# Mutating an antibody Fv against a Brevibacillus site-specific integrase

A surface of short helices and connecting loops asks a binder to cover nonpolar side chains while also satisfying acidic groups and exposed backbone, which give up water on binding. The site studied here poses that problem. It belongs to a site-specific integrase from Brevibacillus, and the sequence may represent a single domain.

Target sequence: MNPIAEFEQYLVENGTAPKTIESYVGDVKGFCVYLEGMGVEQPTDLKRFYVSSYKSHLTENKYAVATINKKINSLQAFNCS

Starting antibody Fv: VH: QVQLVQSGAEVKKPGSSVKVSCKASGGKLFFQRISWVRQAPGQGLEWMGWILKLEDTINYAQKFQGRVIITADESSNTAYMELNSLKSEDTAVYYCAKRAPASGYPKPDPYGQDFAIWGQGTMVTVSS VL: DIVLTQTPLSLPVSLGDQASISCRSSQSLLHSNGNTYLHWYLQKPGQSPKLLIYKVSNRFSGVPDRFSGSGSGTDFTLKISRVEAEDLGVYFCSQSSESFPLTFGAGTKLELK

Predicted structure:
Amino acid sequence: MNPIAEFEQYLVENGTAPKTIESYVGDVKGFCVYLEGMGVEQPTDLKRFYVSSYKSHLTENKYAVATINKKINSLQAFNCS
Amino acid sequence: QVQLVQSGAEVKKPGSSVKVSCKASGGKLFFQRISWVRQAPGQGLEWMGWILKLEDTINYAQKFQGRVIITADESSNTAYMELNSLKSEDTAVYYCAKRAPASGYPKPDPYGQDFAIWGQGTMVTVSS
Amino acid sequence: DIVLTQTPLSLPVSLGDQASISCRSSQSLLHSNGNTYLHWYLQKPGQSPKLLIYKVSNRFSGVPDRFSGSGSGTDFTLKISRVEAEDLGVYFCSQSSESFPLTFGAGTKLELK
Repeated sequence: MNPIAEFEQYLVENGTAPKTIESYVGDVKGFCVYLEGMGVEQPTDLKRFYVSSYKSHLTENKYAVATINKKINSLQAFNCS
Repeated sequence: QVQLVQSGAEVKKPGSSVKVSCKASGGKLFFQRISWVRQAPGQGLEWMGWILKLEDTINYAQKFQGRVIITADESSNTAYMELNSLKSEDTAVYYCAKRAPASGYPKPDPYGQDFAIWGQGTMVTVSS
Repeated sequence: DIVLTQTPLSLPVSLGDQASISCRSSQSLLHSNGNTYLHWYLQKPGQSPKLLIYKVSNRFSGVPDRFSGSGSGTDFTLKISRVEAEDLGVYFCSQSSESFPLTFGAGTKLELK
């Protein structure tokens, strides 16, 4: 089972609401797509440099601060699972 | 780093099908965009399509649309390319290929398909 | 489809020579984002292609500095300042613009005189 599917299953088992699961998983997928564009082979090895690079990317693309913070929170939840 | 190892050579008759495998090691295939590229003997390279399981996306070159099926199996960490209705002009070496992280690689963009990692190739011979 | 035309198709050299290979595209490869997605590969007999240059002029990791790429729009060049025996083989340009399919040049065979 891939790490994103494992995260999704973890959220289900902990009683997380379906819309919240969709939001967290979507944010983690978006991060992994960004890293694939950089050629990163192990995107779930959440290095600080990768997260910092992604945050800068979101800022450059004019995402609202609240949206950026929410996406980063999803990545932290993924890291802790 | 990810390495790609392909299945062995095949000899096929016209009208049949072939399914070539590409097993990844050193990383999860789910996160990797895998392209298939072929090369007829003494000829240049021809891109056939790609798959990215992370987004559930598959793109085929129009030339192969309807004859090629590209899939990936997460449990075996293996991508597959199946080519149907084989003709003699399908005789070629078939490669799987992907981007790799390299020192100095550019900012992310979906268009940079500079294939740094290639499988060893699979010779498919179509003869009557 | 974007057609890449390489010249020459065969390039006989002596070791130590400078070599120059041209790739011409049927349409501009300049993307609206400012990048140009033109790449160069070397394929030695019996081997898979190896990436040399990506996005016109960027050497891939481990590629010697005797290889250089240049060009813009539709006209691109790969140069080898002093050919070594390990440089012999077939050179391909490729493009990975927004338009499908990705395409390759027909190749230039670098071979000894």

All structures and outcomes below are computational predictions, and none has been tested in the laboratory. Antibody residues are labelled heavy or light and numbered sequentially along each chain. Each trial is made on, and compared with, the best design so far, called the current lead.

## 1. Heavy Y105P

Heavy Y105, in CDR-H3, has no steady contact with the target. Replacing it with proline leaves predicted binding about the same, and the starting design remains the current lead. The proline only grazes target F49, so there is probably little to gain or lose here in this design.

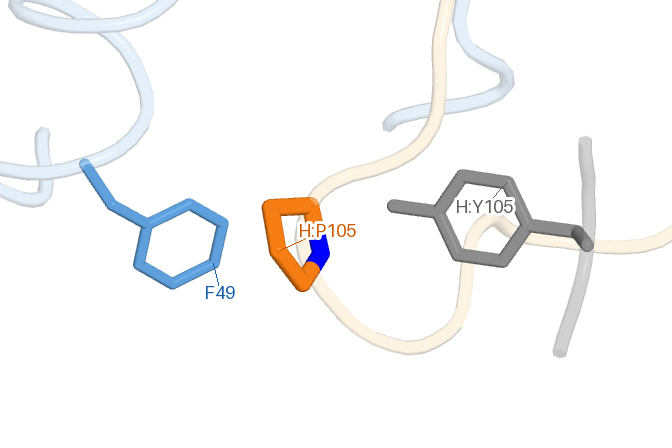
Heavy Y105P near target F49, with the old binder laid onto the new pose, the old side chain gray, the new one orange and target residues blue. Only one of the repeated predictions is pictured each time, with dashes for its possible hydrogen bonds; only those that persist from model to model count as bonds in the text.

## 2. Heavy F30Q

Heavy F30, in CDR-H1, rests against target N2 and I4. With glutamine in its place, predicted affinity falls and tyrosine-sized bulk gives way to a slimmer side chain whose contacts cannot be assigned reliably. A flexible amide may cover the target's N-terminus less well than a flat ring, and phenylalanine stays.

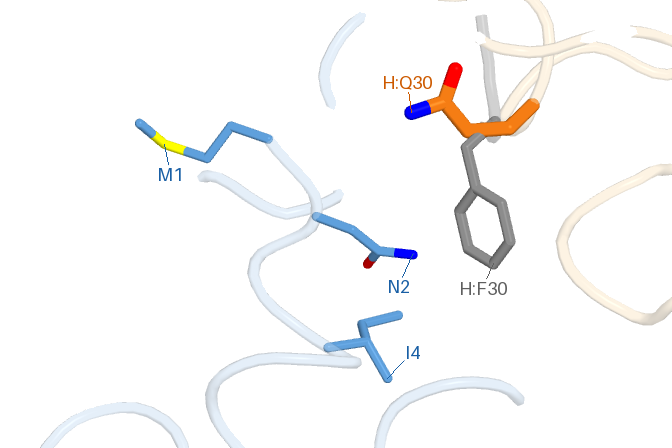
Heavy F30Q with target M1, N2 and I4.

## 3. Heavy F31T

The neighbouring heavy F31 sits among target P3, C32, P43 and T44. Threonine here brings a large predicted loss and is discarded. The variant has no dependable pose, but a short, partly polar side chain probably cannot fill this mostly nonpolar hollow.

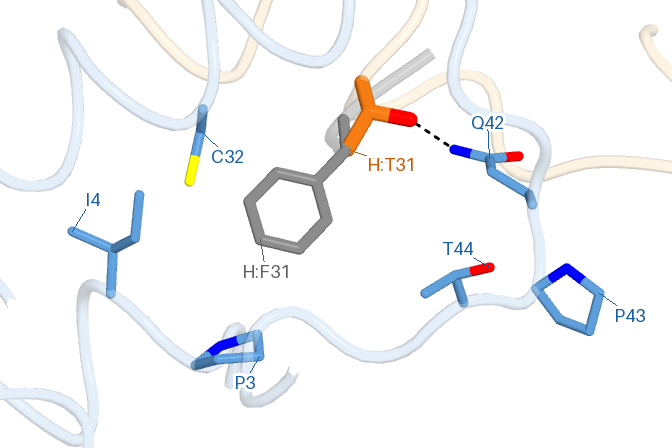
Heavy F31T with target P3, I4, C32, Q42, P43 and T44.

## 4. Heavy Q32R

Heavy Q32, also in CDR-H1, lies against target E41 and hydrogen-bonds to its backbone. The arginine variant is expected to be a weaker binder and is dropped. Its placement is uncertain. Although arginine complements glutamate in charge, it may be too long to reproduce the amide's backbone bond.

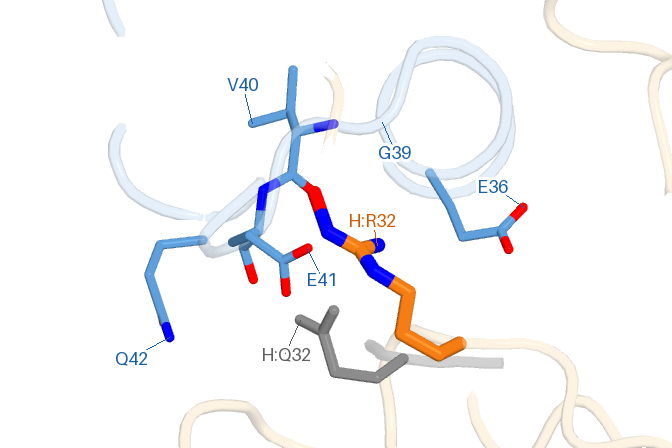
Heavy Q32R with target E36, G39, V40, E41 and Q42.

## 5. Heavy F30Y and heavy E55Y

Tyrosine replaces both heavy F30, which touches target N2 and I4, and heavy E55, which meets target V33 from CDR-H2. Predicted binding is weaker, so the current lead stands. The modelled complex is too uncertain to interpret, and this trial cannot say which tyrosine is responsible.

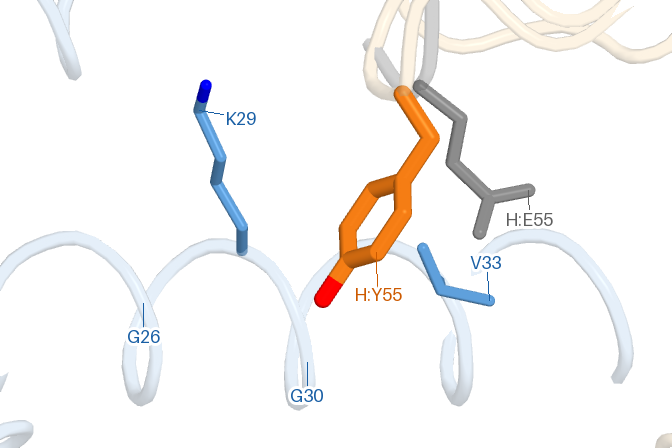
Heavy E55Y with target G26, K29, G30 and V33.

## 6. Heavy F30L and heavy F31L

Leucines replace the adjacent rings of heavy F30, on target N2 and I4, and heavy F31, among target P3, C32, P43 and T44. Predicted affinity drops sharply, and neither is kept. No reliable binding mode emerges. Since leucine is also nonpolar, ring size or shape probably matters at one or both positions.

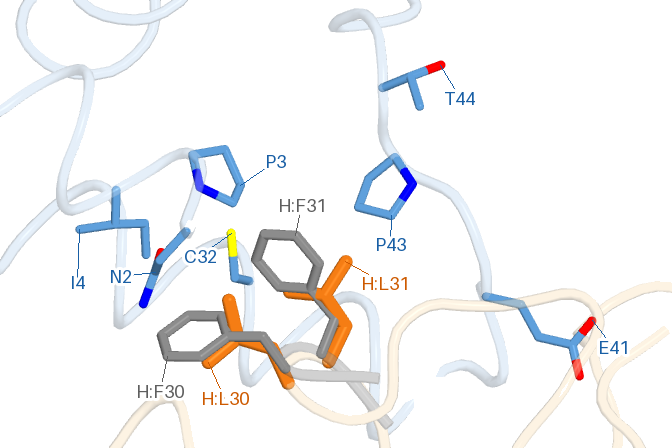
Heavy F31L and F30L with target N2, P3, I4, C32, E41, P43 and T44.

## 7. Heavy E55Q and heavy R99S

Heavy E55 contacts target V33, while heavy R99, in CDR-H3, hydrogen-bonds to the backbone of target G37. Changing them to glutamine and serine gives a predicted loss, and the pair is set aside. The new contacts are unresolved. Serine may be too short to reach that backbone, though the glutamine could also contribute.

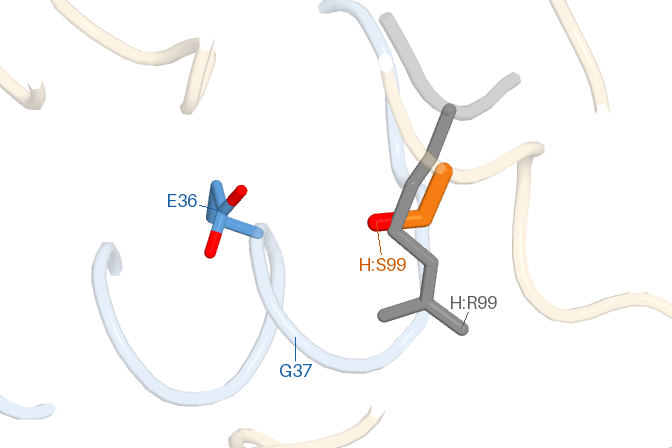
Heavy R99S with target E36 and G37.

## 8. Heavy R99K

Here heavy R99, the hydrogen-bond partner of target G37, becomes lysine. Predicted affinity rises, and this variant becomes the current lead. Lysine keeps the backbone bond and also lies against G37, while heavy A102 gains contact with target G39 and heavy Y111 with target H57. A slimmer cation may let CDR-H3 settle closer to the end of the target helix.

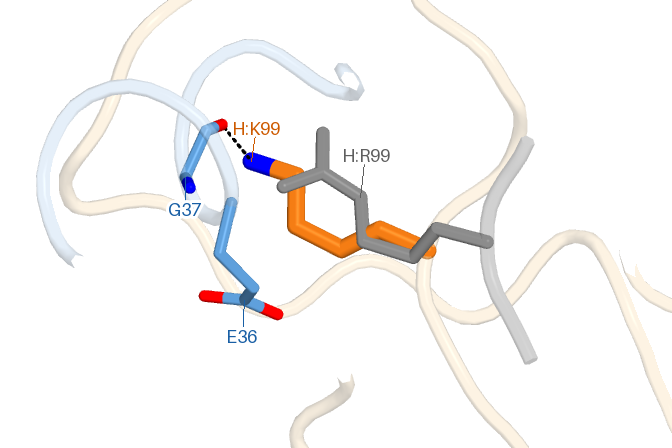
Heavy R99K with target E36 and G37.

## 9. Heavy R33N and heavy A102N

Heavy R33, in CDR-H1, forms a salt bridge and a backbone hydrogen bond with target E36. Heavy A102, in CDR-H3, rests on target G39, and their backbones are hydrogen-bonded. With asparagine at both positions, predicted binding is much weaker, and the variant is rejected. It cannot be positioned with confidence; lost charge pairing and crowding at G39 are both possible causes.

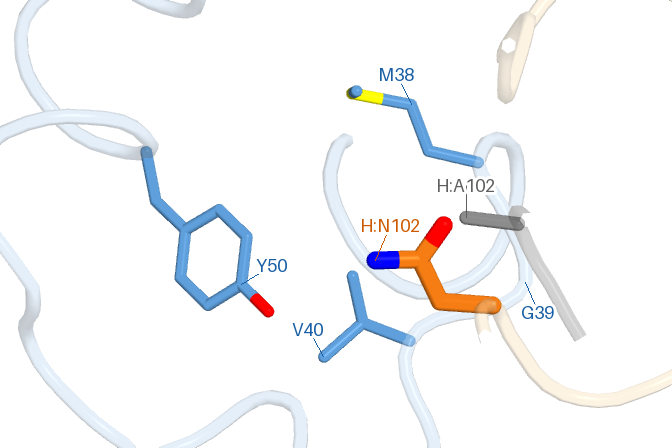
Heavy A102N with target M38, G39, V40 and Y50.

## 10. Heavy R33N

This trial changes only heavy R33, the partner of target E36. The result is a large predicted loss, so arginine stays. The pose is again unreliable. This mutation alone could account for the previous outcome, leaving the effect of heavy A102N unknown. Asparagine probably lacks the reach and charge that suit the glutamate.

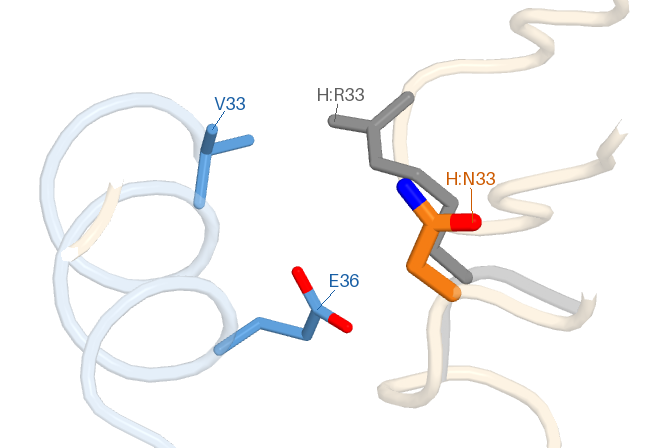
Heavy R33N with target V33 and E36.

## 11. Heavy L54P and heavy A100P

Heavy L54, in CDR-H2, covers target K29, C32 and V33, whereas heavy A100, in CDR-H3, only brushes target G39. The double proline variant is expected to be a far weaker binder and goes no further. No trustworthy interface is obtained. Proline restricts the backbone and removes its amide hydrogen, so either loop could be distorted, and the leucine's nonpolar bulk is lost too.

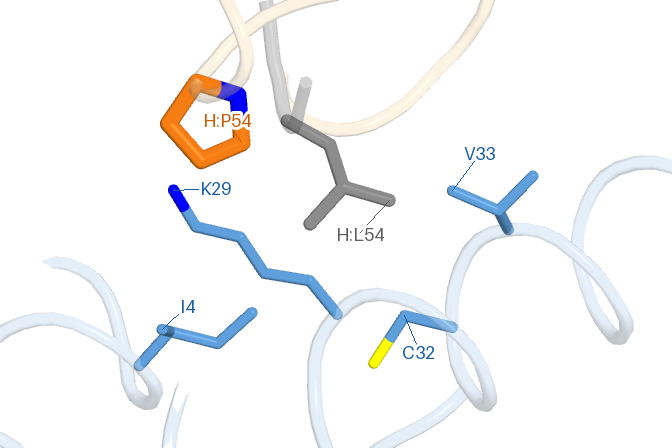
Heavy L54P with target I4, K29, C32 and V33, the variant laid onto the earlier design's pose.

## 12. Heavy F30Y

In the current lead, heavy F30 leans on target N2. Tyrosine alone at this position gives a predicted gain and is carried forward. The ring still meets N2; heavy L52 gains contact with target V33, and heavy F31 loses target T44. A hydroxylated ring may suit this partly polar edge, although no new hydrogen bond explains the gain. Suspicion for trial 5 now falls on heavy E55Y, with the caveat that the background then lacked heavy K99.

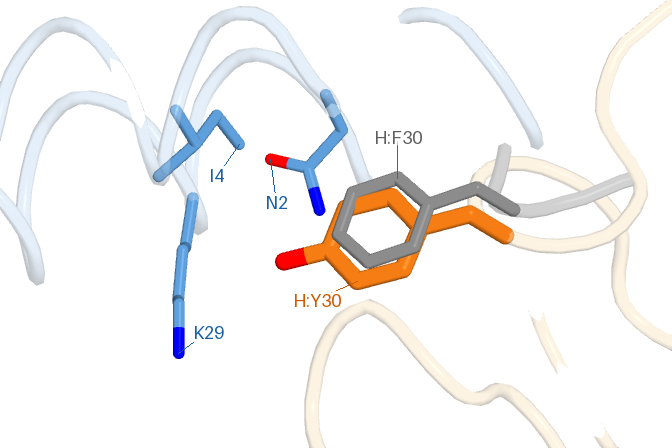
Heavy F30Y with target N2, I4 and K29.

## 13. Heavy F31K and heavy K98R

Heavy F31 nestles against target P3, C32 and P43, and heavy K98, in CDR-H3, forms a salt bridge with target E41. Substituting lysine and arginine, respectively, makes predicted affinity much lower, and both are abandoned. The model finds no convincing pose. A charge in the nonpolar hollow is the likelier cause, given trial 3, but the two mutations are not separated.

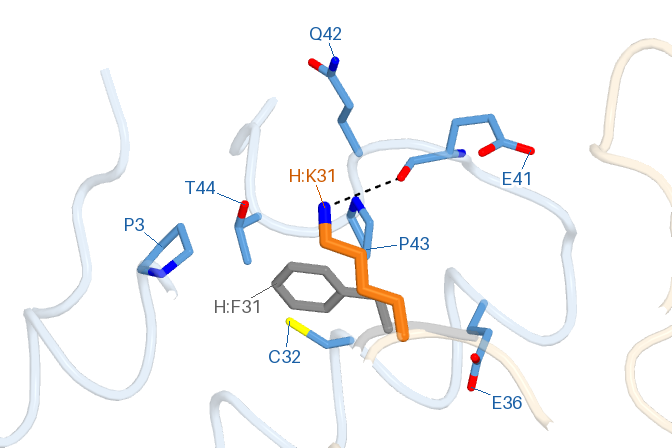
Heavy F31K with target P3, C32, E36, E41, Q42, P43 and T44.

## 14. Heavy Y30T

Heavy Y30, lying against target N2, becomes threonine. Predicted binding weakens, and tyrosine is retained. Threonine scarcely reaches N2. Heavy F31 regains target T44 but loses P3, while heavy Q32 and L54 lose their packing against target E41 and V33, respectively. The ring thus seems to help seat neighbouring residues, which a hydroxyl on a short side chain does not achieve.

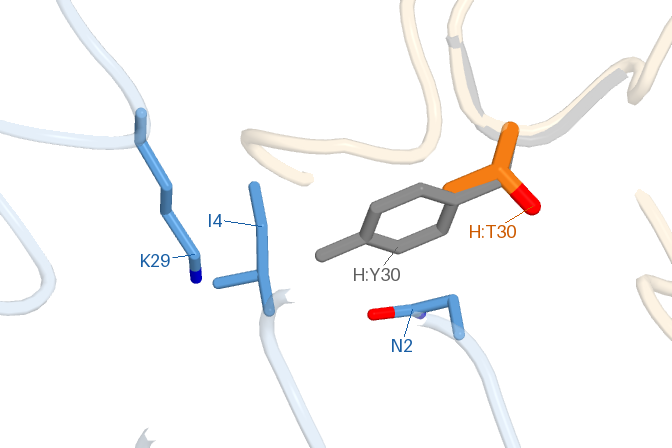
Heavy Y30T with target N2, I4 and K29.

## 15. Heavy L54I and heavy I117N

Heavy L54, on target K29, C32 and V33, becomes isoleucine. Heavy I117, at the end of CDR-H3 and without a steady target contact, becomes asparagine. Predicted affinity is higher, and both mutations enter the current lead. Heavy I54 trades target V33 for I4, and heavy N117 just reaches target E41. Heavy K28 also gains target P3, and heavy F31 regains T44. Better nonpolar fit or a polar neighbour for the glutamate could be responsible, as neither mutation is tested alone.

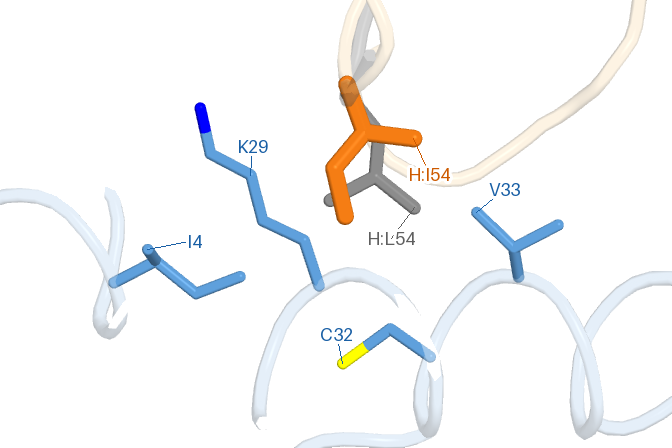
Heavy L54I with target I4, K29, C32 and V33.

## 16. Heavy D114Q and light S97L

Neither heavy D114, in CDR-H3, nor light S97, in CDR-L3, touches the target consistently. With glutamine and leucine in their places, the Fv is expected to be a stronger binder and takes over as the current lead. Both new residues also lack steady contacts. Elsewhere, heavy Q32 moves its hydrogen bond from the backbone of target E41 to that of V40, and heavy P101 and Y105 gain target G39 and F49, respectively. Heavy I54 loses target C32, and heavy A102 loses its backbone bond to G39. These shifts do not clearly explain the gain, which may be an indirect effect on loop shape.

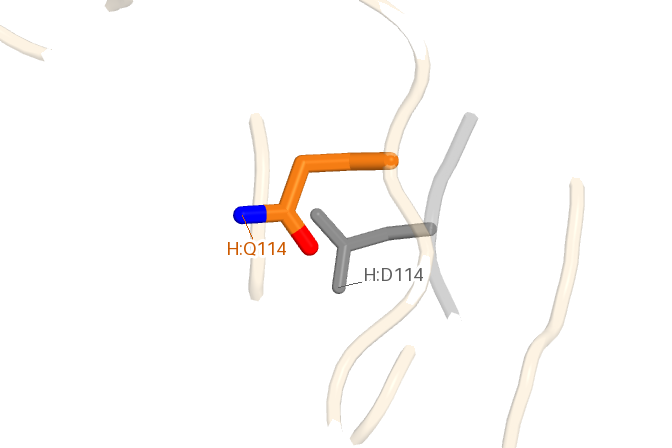
Heavy D114Q, with no target residue close enough to be drawn.

## 17. Heavy P110Y

Heavy P110, in CDR-H3, sits against target Y34, G37 and H57. Tyrosine produces a large predicted loss, so proline remains. The tyrosine touches the same residues, and heavy I54 and A102 recover contacts with target C32 and G39. However, heavy G26 loses its backbone bond to target Q42, heavy K28 leaves P3, and heavy P101 leaves G39. Extra bulk or lost rigidity may shift the Fv enough to disturb distant contacts.

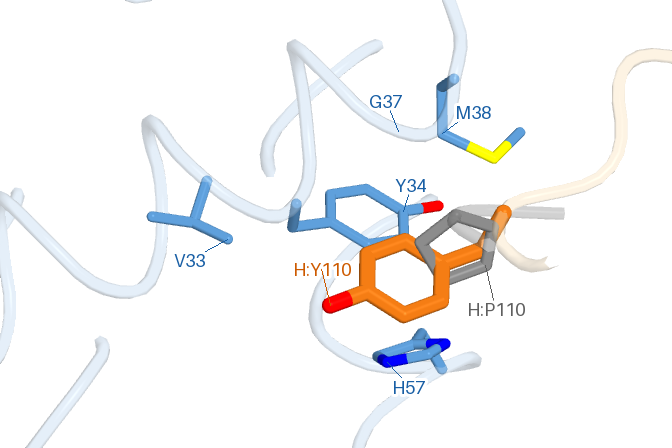
Heavy P110Y with target V33, Y34, G37, M38 and H57.

## 18. Heavy R33S

In the current lead, heavy R33 holds target E36 through a backbone hydrogen bond, without the earlier salt bridge. With serine, predicted affinity is lower, and the mutation is not adopted. Serine keeps that bond and adds a side-chain hydrogen bond to E36. Heavy A102 re-engages target G39, but heavy P101 loses G39 and heavy P110 loses H57. The extra bond may explain why serine costs less than asparagine did in an earlier background, while arginine's charge or bulk appears to help even without a salt bridge.

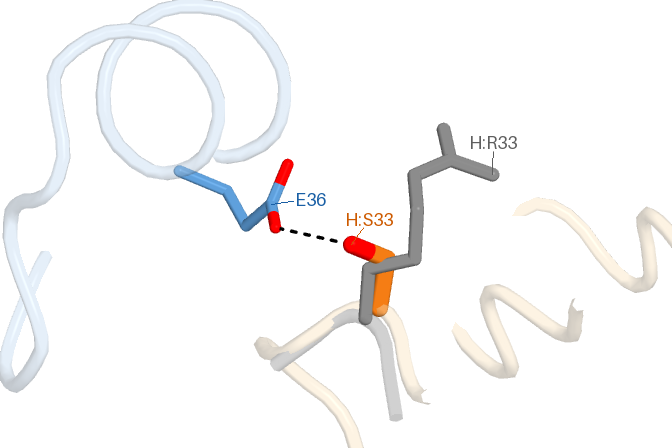
Heavy R33S with target E36.

## The final design

The best design overall comes from trial 16 and carries heavy F30Y, L54I, R99K, D114Q and I117N, together with light S97L. Its predicted binding is much stronger than that of the starting Fv, and its interface is modelled with confidence.

Final sequence: VH: QVQLVQSGAEVKKPGSSVKVSCKASGGKLYFQRISWVRQAPGQGLEWMGWILKIEDTINYAQKFQGRVIITADESSNTAYMELNSLKSEDTAVYYCAKKAPASGYPKPDPYGQQFANWGQGTMVTVSS VL: DIVLTQTPLSLPVSLGDQASISCRSSQSLLHSNGNTYLHWYLQKPGQSPKLLIYKVSNRFSGVPDRFSGSGSGTDFTLKISRVEAEDLGVYFCSQSLESFPLTFGAGTKLELK

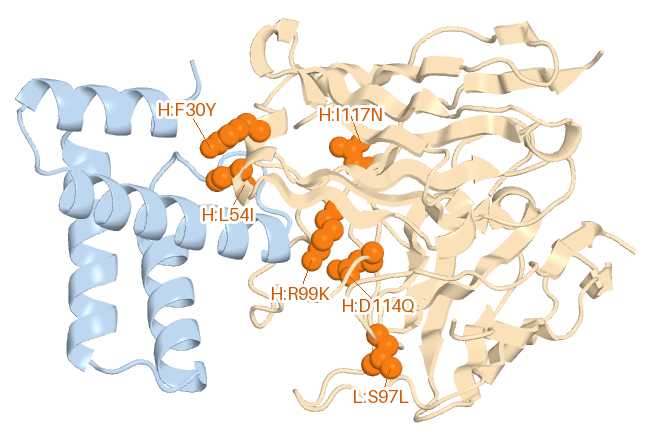
The whole final complex, with the target pale blue, the binder pale orange and side chains that differ from the start as orange spheres.

## What the predictions favor at this site

The heavy chain carries the modelled interface. The predictions favor phenylalanine at heavy 31, filling the hollow formed by target P3, I4, C32, P43 and T44, and an aromatic ring at heavy 30, preferably tyrosine, against target N2. Heavy L52 and I54 supply nonpolar side chains beside target V33, I4 and K29.

The polar part of the site favors well-placed hydrogen-bond donors and cations: arginine at heavy 33 beside target E36, lysine at heavy 99 on the backbone of target G37, and glutamine at heavy 32 on the backbone of target V40. In the final model, target E41 takes a salt bridge from heavy K98 and a hydrogen bond from heavy N117, although neither position is tested alone. Compact proline is favored over tyrosine at heavy 110, against target Y34, G37 and H57.

The predictions argue against giving up either CDR-H1 ring, shortening heavy R33, putting arginine at heavy 32, or introducing prolines at heavy 54 and 100 together. They also favor judging each mutation by the whole interface, since a residue can keep or add local contacts while predicted affinity falls.